Fitting a minibinder to a Cytophagales transcriptional repressor

A phenylalanine on a helix near the start of the chain is the landmark of our site, on a transcriptional repressor from Cytophagales. The site also includes several leucines and a long loop near the chain's end. Our binder is a four-helix protein of 93 residues. Nothing here comes from a binding experiment: structures and outcomes alike are computed.

The target sequence: MLSSTSARYFITLAESTLADQNIVLTAKKKRILEEILNGQGSFDAESVYLRLCNQGRCVSRSTVYNTLAVLVRAGLLMIGHDPHRKLQIYHLQYKGIPLSASGSP

The starting binder: SEEEFRRVVREKAEAAGLTPNMVFFVLILLEARAEKGRLSPEQRRAWEAFLEAVSALEEIARTSDPEERRRLRERLERAVEEFIRAVEEWMAQ

Structure prediction before any mutation:
Amino acid sequence: MLSSTSARYFITLAESTLADQNIVLTAKKKRILEEILNGQGSFDAESVYLRLCNQGRCVSRSTVYNTLAVLVRAGLLMIGHDPHRKLQIYHLQYKGIPLSASGSP
Amino acid sequence: SEEEFRRVVREKAEAAGLTPNMVFFVLILLEARAEKGRLSPEQRRAWEAFLEAVSALEEIARTSDPEERRRLRERLERAVEEFIRAVEEWMAQ
């Protein structure tokens, strides 16, 4: 039940879509996006960094932060803040589910 | 409800080996491509199945009869299954 092949397809789709915005996904950015896609829910930059390092696929913290910023600018990620942990969190959000209009991001 | 949609999506996506983040990522990309008229046939099938799921959710929100809600929930589950299946077909290419 591995989903690495699934993530590769979605990264290819993202690559073509982001090219329309003149954004290039380098190999390191693709690694970061793949880790995000294999996770669940919201996350912070340090957790992504640590998980990649644990896999032997480490990238610098600055590359992680820059990649997340690019993905936010492109509309693929939303920034939030966890007041209890006092840090920035990120999440994938789709706004097209028409249920409760109030409170739905 | 949004919670009900998320539960159904998680259930069906996990069976197919997809994470919730992958599903939401796909929806963001499908919407962007639909707005530009750039859906492939496989992408269009996935998008239409998602819209059917949304339609079922909207009906559930308007319905209080327990039996009708049960039928709508089954419709929702089928539409989500079709969405996931269409996504899987992309990956098989």
């Amino acid at each position: 039940m591995l989903s690495s092949t699934s993530a590769r397809y979605f990264i290819t789709l993202a690559e073509s879509t982001l090219a329309d915005q003149n954004i290039v996904l380098t190999a390191k950015k693709k690694r970061i996006l793949e880790e995000i896609l294999n996770g669940q829910g919201s996350f912070d930059a340090e957790s992504v960094y640590l998980r990649l390092c644990n896999q032997g696929r480490c990238v610098s913290r600055s590359t992680v932060y820059n990649t997340l910023a690019v993905l936010v600018r492109a509309g693929l990620l939303m920034i939030g803040h966890d007041p209890h942990r006092k840090l920035q969190i990120y999440h994938l959000q789709y706004k097209g589910i028409p249920l409760s209009a109030s409170g739905s991001p | 409800s949004e919670e009900e949609f998320r539960r159904v999506v998680r259930e069906k996506a996990e069976a197919a080996g997809l994470t919730p983040n992958m599903v939401f990522f796909v929806l963001i990309l499908l919407e962007a491509r639909a707005e530009k008229g750039r859906l492939s046939p496989e992408q269009r099938r996935a998008w239409e199945a998602f819209l059917e799921a949304v339609s079922a959710l909207e009906e559930i929100a308007r319905t209080s009869d327990p039996e009708e809600r049960r039928r709508l929930r089954e419709r929702l589950e089928r539409a989500v299954e079709e969405f996931i299946r269409a996504v899987e077909e992309w990956m098989a290419q």

The binder's second helix lies against target F10, L37, L76 and L92, while its first and third helices meet the long loop. Each trial is compared with the working design, meaning the best so far, and mutations carry forward only when they improve on it.

Q: Is predicted binding lost with K36G and R38K?

A: No, it's predicted to be preserved. Binder R38, in a loop, forms a salt bridge with target D20, which K36 on helix 2 only grazes. Neither replacement holds a steady contact, and the binder adopts a different pose. The bridge appears dispensable, but we keep the starting design.

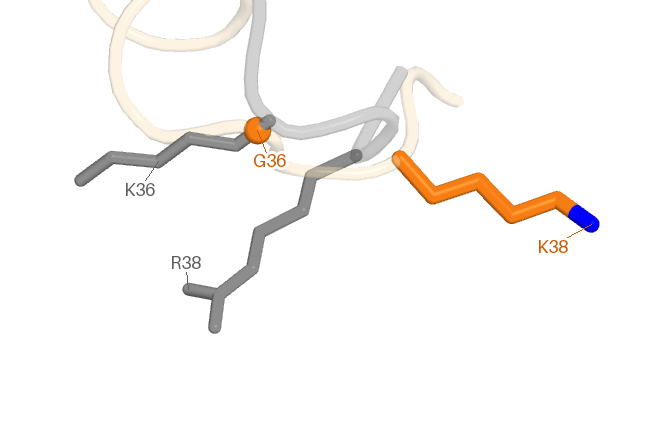
K36G and R38K, with the old binder laid onto the new pose, old side chains gray and new ones orange; target residues, blue elsewhere, are too distant to draw. These views use one predicted model apiece and draw its polar contacts as dashes; a bond that most other predictions lack is treated as absent in the text.

Q: Does the F24H, V54L variant represent an improvement in predicted binding?

A: Yes, a predicted improvement. On helix 2, F24 rests against target L92. Histidine keeps that contact, adds target Q93 and hydrogen-bonds to the backbone of target Y94. On helix 3, V54L trades target P98 for a faint touch of G96. A polar ring beside exposed backbone is the likelier benefit, though this trial cannot separate the mutations. Both carry forward.

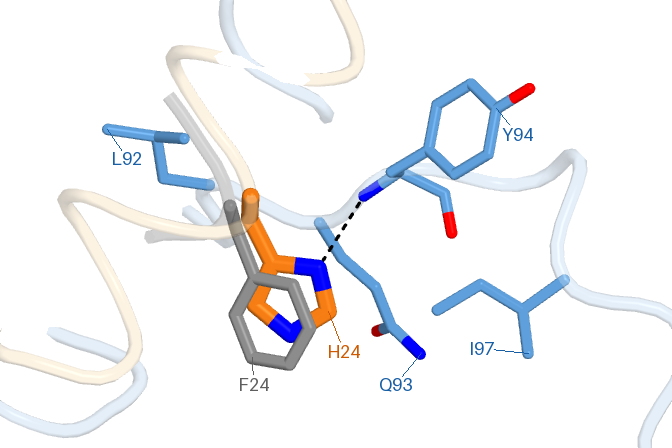
F24H beside target L92, Q93, Y94 and I97.

Q: What is your best estimate: do L54G, E58N and M91Y strengthen, weaken or preserve binding?

A: They preserve it, by the computed estimate. Binder positions 54 and 58, on helix 3, hardly engage the target before or after. On helix 4, tyrosine at 91 keeps methionine's contacts with target S6 and F10 but loses Y9. Elsewhere, binder V9 gains target L99. The working design stands.

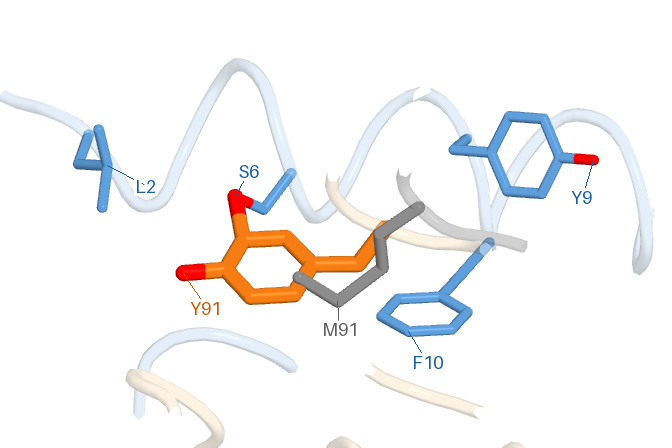
M91Y beside target S6, Y9 and F10.

Q: Do H24Y, V26A and L54V make this binder stickier in the model?

A: No, it is predicted to be less sticky. Tyrosine at 24 loses the backbone hydrogen bond and merely brushes target L92. Alanine at 26, on helix 2, still meets target F10, while valine at 54 has no steady partner. The pose shifts, and binder N21 loses its bond to target G39. The larger ring at 24 may fit poorly.

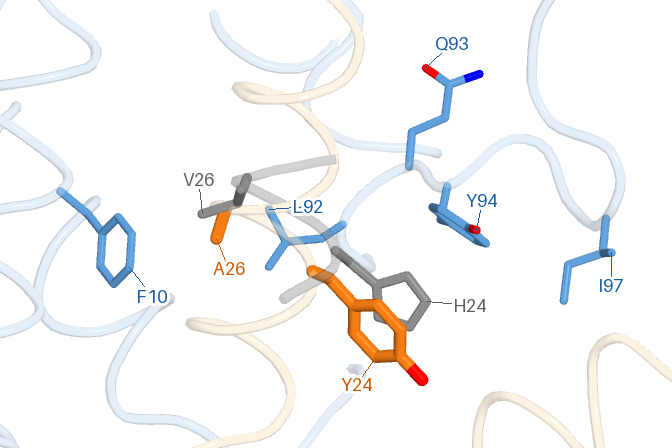
H24Y and V26A with target F10, L92, Q93 and Y94.

Q: Tell me, if you can: with E2D, L18Y and H24F, is the binder expected to become less sticky?

A: Yes, less sticky, by prediction. Aspartate at 2, on helix 1, gains contacts with target I97, P98 and L99. But binder loop residue 18 leaves target F10 for S6, and phenylalanine cannot make histidine's hydrogen bond at 24. Those losses may outweigh the gain.

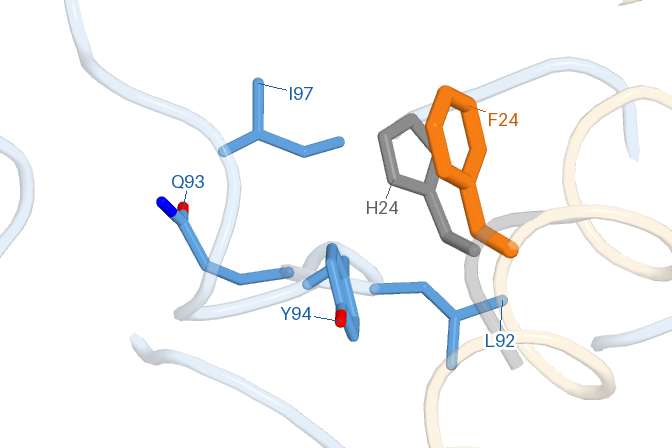
H24F beside target L92, Q93, Y94 and I97.

Q: Is modelled binding lost with M22I, E31L and R73W?

A: Yes, predicted binding declines. On helix 2, isoleucine at 22 retains target A7, F10 and L37 and adds S3. Leucine at 31 exchanges a hydrogen bond to target Y94 for contact with G96, and position 73 on helix 4 stays outside the interface. Binder F5, R6 and L18 all lose contacts, which suggests a poorer overall fit.

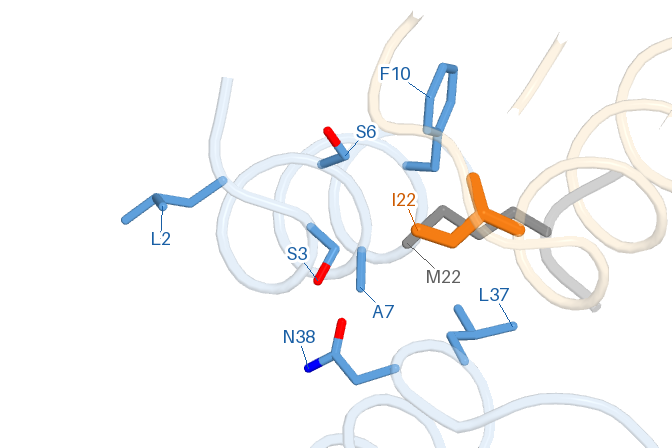
M22I among target S3, A7, F10 and L37.

Q: Does the T19F, H24V, R33I variant represent a predicted improvement?

A: No, a large predicted regression, with no reliable placement of the binder. In the working design, loop residue T19 and helix 2 residue H24 hydrogen-bond to the target backbone at L37 and Y94, and binder R33 bonds to target T17. The new hydrophobic side chains cannot form such bonds, a plausible cause.

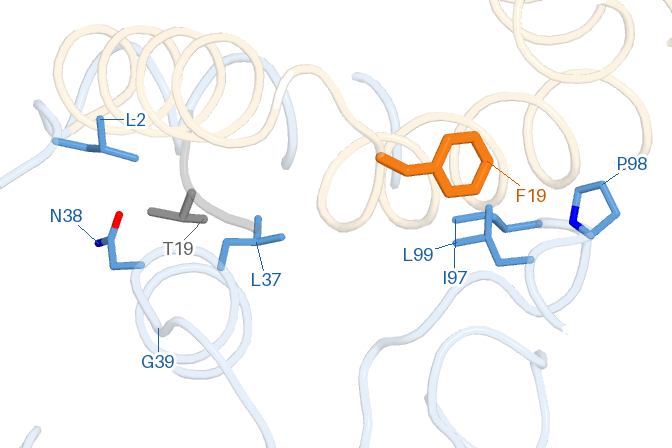
T19F, laid onto the earlier design's pose, near target L37, N38 and G39.

Q: Could you estimate whether E2L, F25L and A32M strengthen, weaken or preserve binding?

A: They strengthen it greatly, by the computed estimate. On helix 2, leucine at 25 keeps target F10, L37, L76 and L92 while giving up A14 and L33. Methionine at 32 reaches target T17, G75 and L76, where alanine has no steady contact. Binder position 2 remains free. A less bulky core residue and a longer hydrophobic face could each help. All three carry forward.

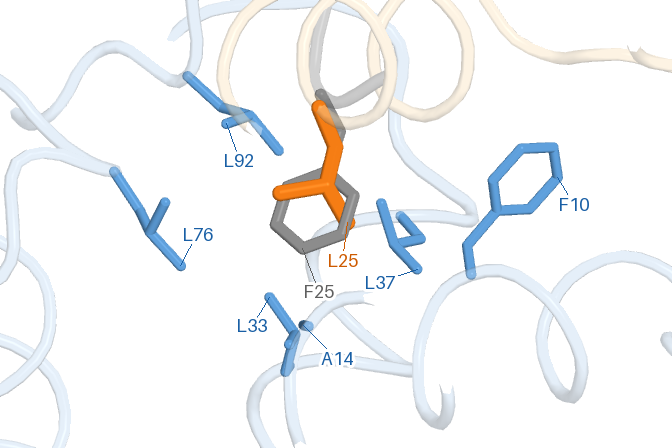
F25L among target F10, L37, L76 and L92.

Q: Are G17A, M22L and L29G expected to make the binder stickier?

A: No, far less sticky in the prediction, which finds no convincing complex. Binder G17, in a loop, only skims target S6, but M22 covers target S6, A7, F10 and L37, and L29, also on helix 2, covers target L13, A14 and T17. Glycine at 29 removes that side chain and may loosen the helix, though the other mutations could contribute.

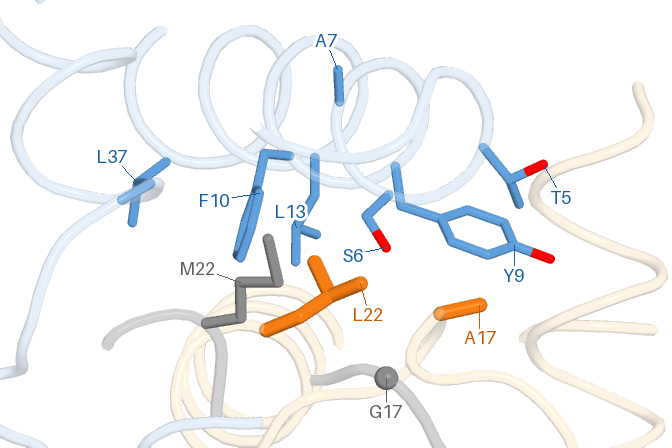
M22L and G17A with target S6, A7, F10 and L37.

Q: With R6L, L29V and A92R, does the modelled binder become less sticky?

A: Yes, much less sticky, by prediction. On helix 1, R6L removes a hydrogen bond to the backbone of target P98. Valine at 29 keeps target L13 and T17 but misses A14, and binder R33 loses its own hold on L13 and T17. Binder position 92, on helix 4, has no steady contact either way. Valine may lack the reach needed here.

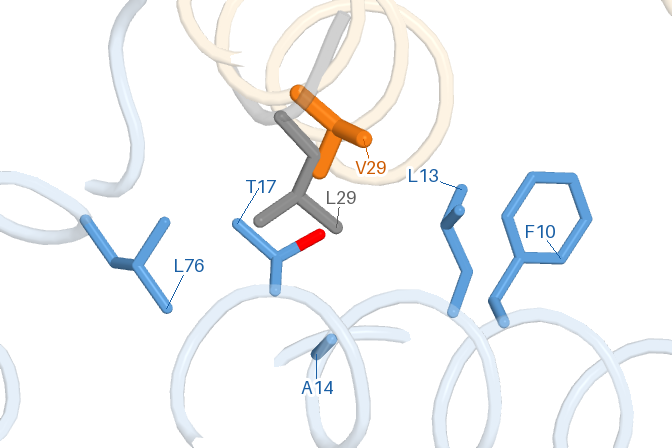
L29V facing target L13, A14 and T17.

Q: Is computed binding lost with L2F, L29I and E31Y?

A: Yes, predicted binding declines sharply. Phenylalanine at 2 gains target L99, but tyrosine at 31 forfeits the hydrogen bond to target Y94 and a salt bridge with K95. Isoleucine at 29, like valine, misses target A14. Both branch close to the backbone, so leucine's shape may matter as well as its size.

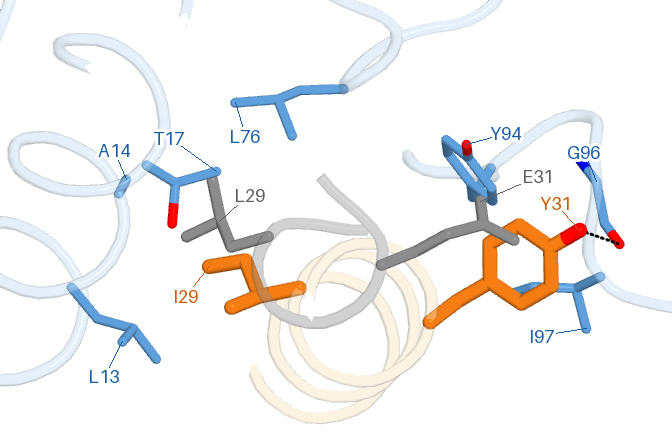
L29I and E31Y with target L13, A14, T17 and Y94.

Q: Does the V26F, S64T, M91K variant improve predicted binding?

A: Yes, a predicted improvement. Phenylalanine at 26 spans target F10 and L13, where valine meets only F10, and binder W90 gains both as well. Lysine at 91 leaves target F10, lies along Y9 and hydrogen-bonds to S6. Binder loop position 64 stays clear. Fuller coverage of the hydrophobic patch is a reasonable explanation, and all three carry forward.

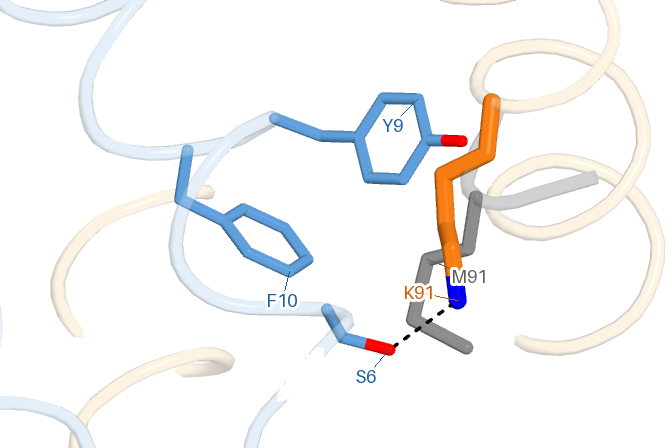
M91K beside target S6, Y9 and F10.

Q: By your best estimate, do Q43M, F50Y and W90F strengthen, weaken or preserve binding?

A: They weaken it, by the computed estimate. On helix 3, position 43 still just grazes target L13, and tyrosine at 50 keeps target Y94 and adds I97. On helix 4, phenylalanine at 90 holds target Y9 and L13 but loses F10, suggesting that tryptophan's broader ring is useful.

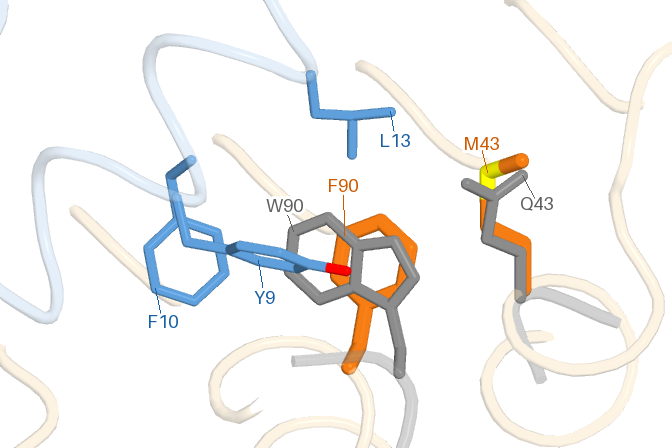
W90F and Q43M with target Y9, F10 and L13.

Q: Do L2W, N21W and K91Q make the modelled binder stickier?

A: No, it is predicted to be far less sticky, and its position becomes uncertain. Binder L2 originally touches target P98, and K91 bonds to target S6. N21, early in helix 2, bonds to the backbone of target I36 while nestling against L37 and L92. Tryptophan is probably too bulky for that spot.

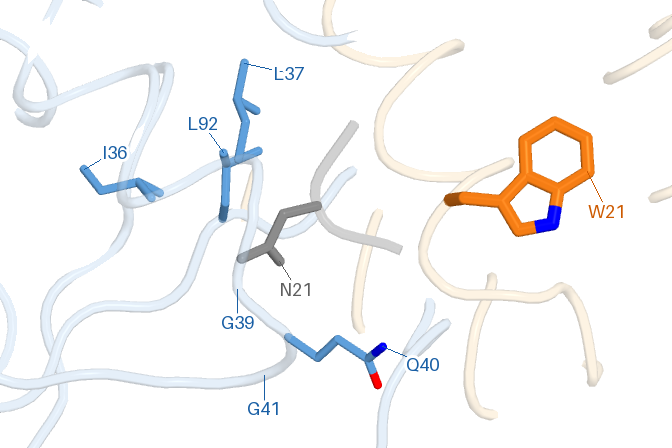
N21W, laid onto the earlier design's pose, near target I36, L37 and L92.

Q: Can you tell me whether L18I, L29K and F50Y leave the binder less sticky in the model?

A: Yes, far less sticky by prediction, with no trustworthy pose to inspect. In the working design, L18 meets target F10, F50 meets target Y94, and L29 sits against target L13, A14 and T17. Placing lysine's charge on that last, largely nonpolar patch is a likely cost.

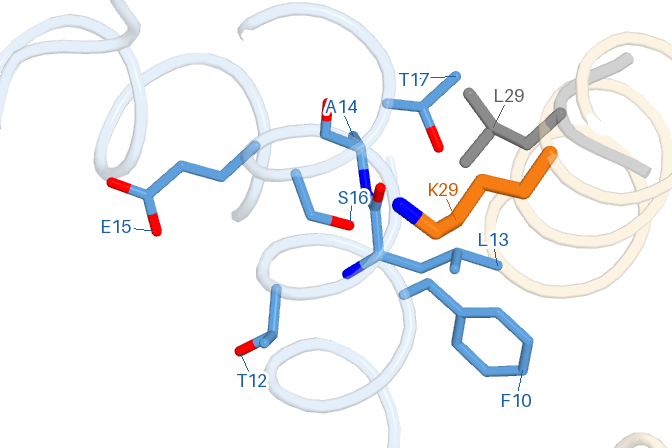
L29K, laid onto the earlier design's pose, near target L13, A14 and T17.

Q: Is predicted binding lost with K12L, E31A and Q43M?

A: No, a gain is predicted. Position 12 on helix 1 stays off the target, and 43 still only brushes target L13. Alanine at 31 surrenders the bonds to target Y94 and K95, and binder H24 loses its bond to the Y94 backbone. Meanwhile, binder S1 and F5 gain target L99, and I28 gains target L92. The mutated residues' own contacts do not explain the result; perhaps the target's loop settles differently. All three carry forward.

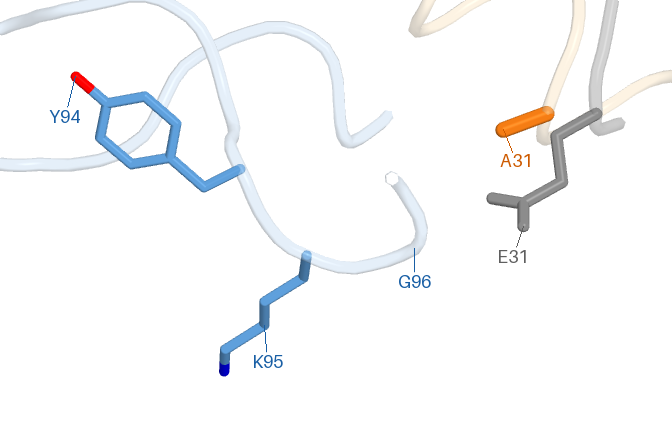
E31A beside target Y94, K95 and G96.

Q: Does the R6E, H24K variant represent an improvement in computed binding?

A: No; predicted binding is neither better nor worse. Glutamate at 6 loses arginine's current hydrogen bond to target Y94. Lysine at 24 keeps target L92 but drops histidine's contact with Y94 and its bond to the Q93 backbone. A hydrogen bond from 24 therefore seems optional in this setting. The working design stands.

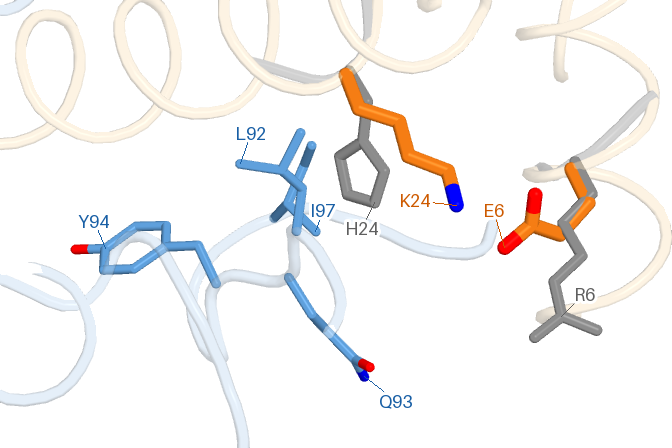
H24K and R6E with target L92, Q93, Y94 and I97.

Q: Would you estimate that N21S, L27P and L51E strengthen, weaken or preserve binding?

A: They weaken it greatly, by the computed estimate, and no dependable complex emerges. Serine may be too short for N21's bonds to the target backbone at I36 and G39. Binder L27 scarcely meets target I97, but proline there could disrupt helix 2. On helix 3, glutamate replaces a leucine resting on target P98. Any of these could be responsible.

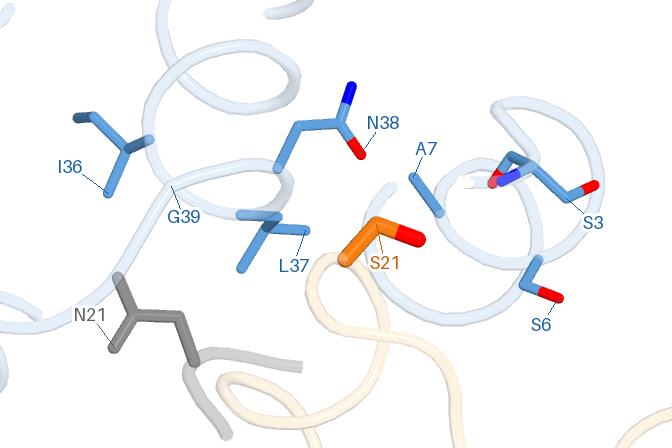
N21S, laid onto the earlier design's pose, near target I36, L37 and G39.

The best design overall carries E2L, K12L, F24H, F25L, V26F, E31A, A32M, Q43M, V54L, S64T and M91K, and is predicted to bind far better than the start, with a confidently modelled interface.

Its sequence: SLEEFRRVVRELAEAAGLTPNMVHLFLILLAMRAEKGRLSPEMRRAWEAFLEALSALEEIARTTDPEERRRLRERLERAVEEFIRAVEEWKAQ

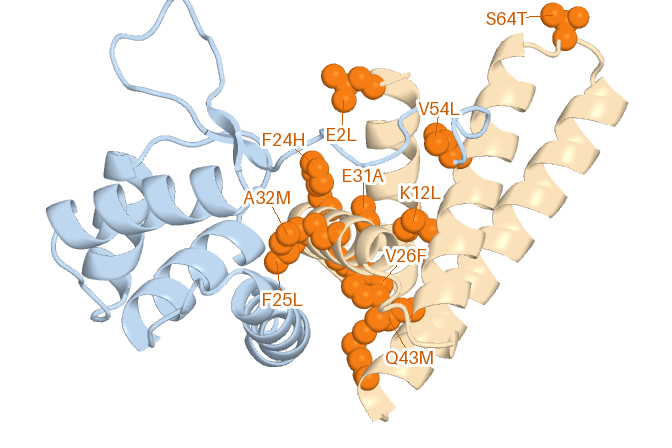
The final complex, with the target pale blue, the binder pale orange and side chains that differ from the start as orange spheres.

So what does this target want? Because the mutations come in groups, each preference is an inference. The predictions favor hydrophobic cover over target F10, L13, L37 and L76, supplied by binder L18, M22, L25, F26, I28 and W90, with M32 extending toward target T17. They favor leucine at binder position 29, against target L13, A14 and T17: every variant with glycine, valine, isoleucine or lysine there fares far worse.

Around that core, they favor polar side chains: binder T19 and N21 for the target backbone from I36 to G39, and R33 for target T17. At binder position 24, histidine does well and lysine is tolerated, while variants with phenylalanine, tyrosine or valine fall behind. Contacts with the target's long loop vary more, and salt bridges to target D20 and K95 appear optional. The predictions argue against shrinking W90, replacing the polar anchors with hydrophobic residues, shortening N21, or putting glycine or proline in the middle of helix 2.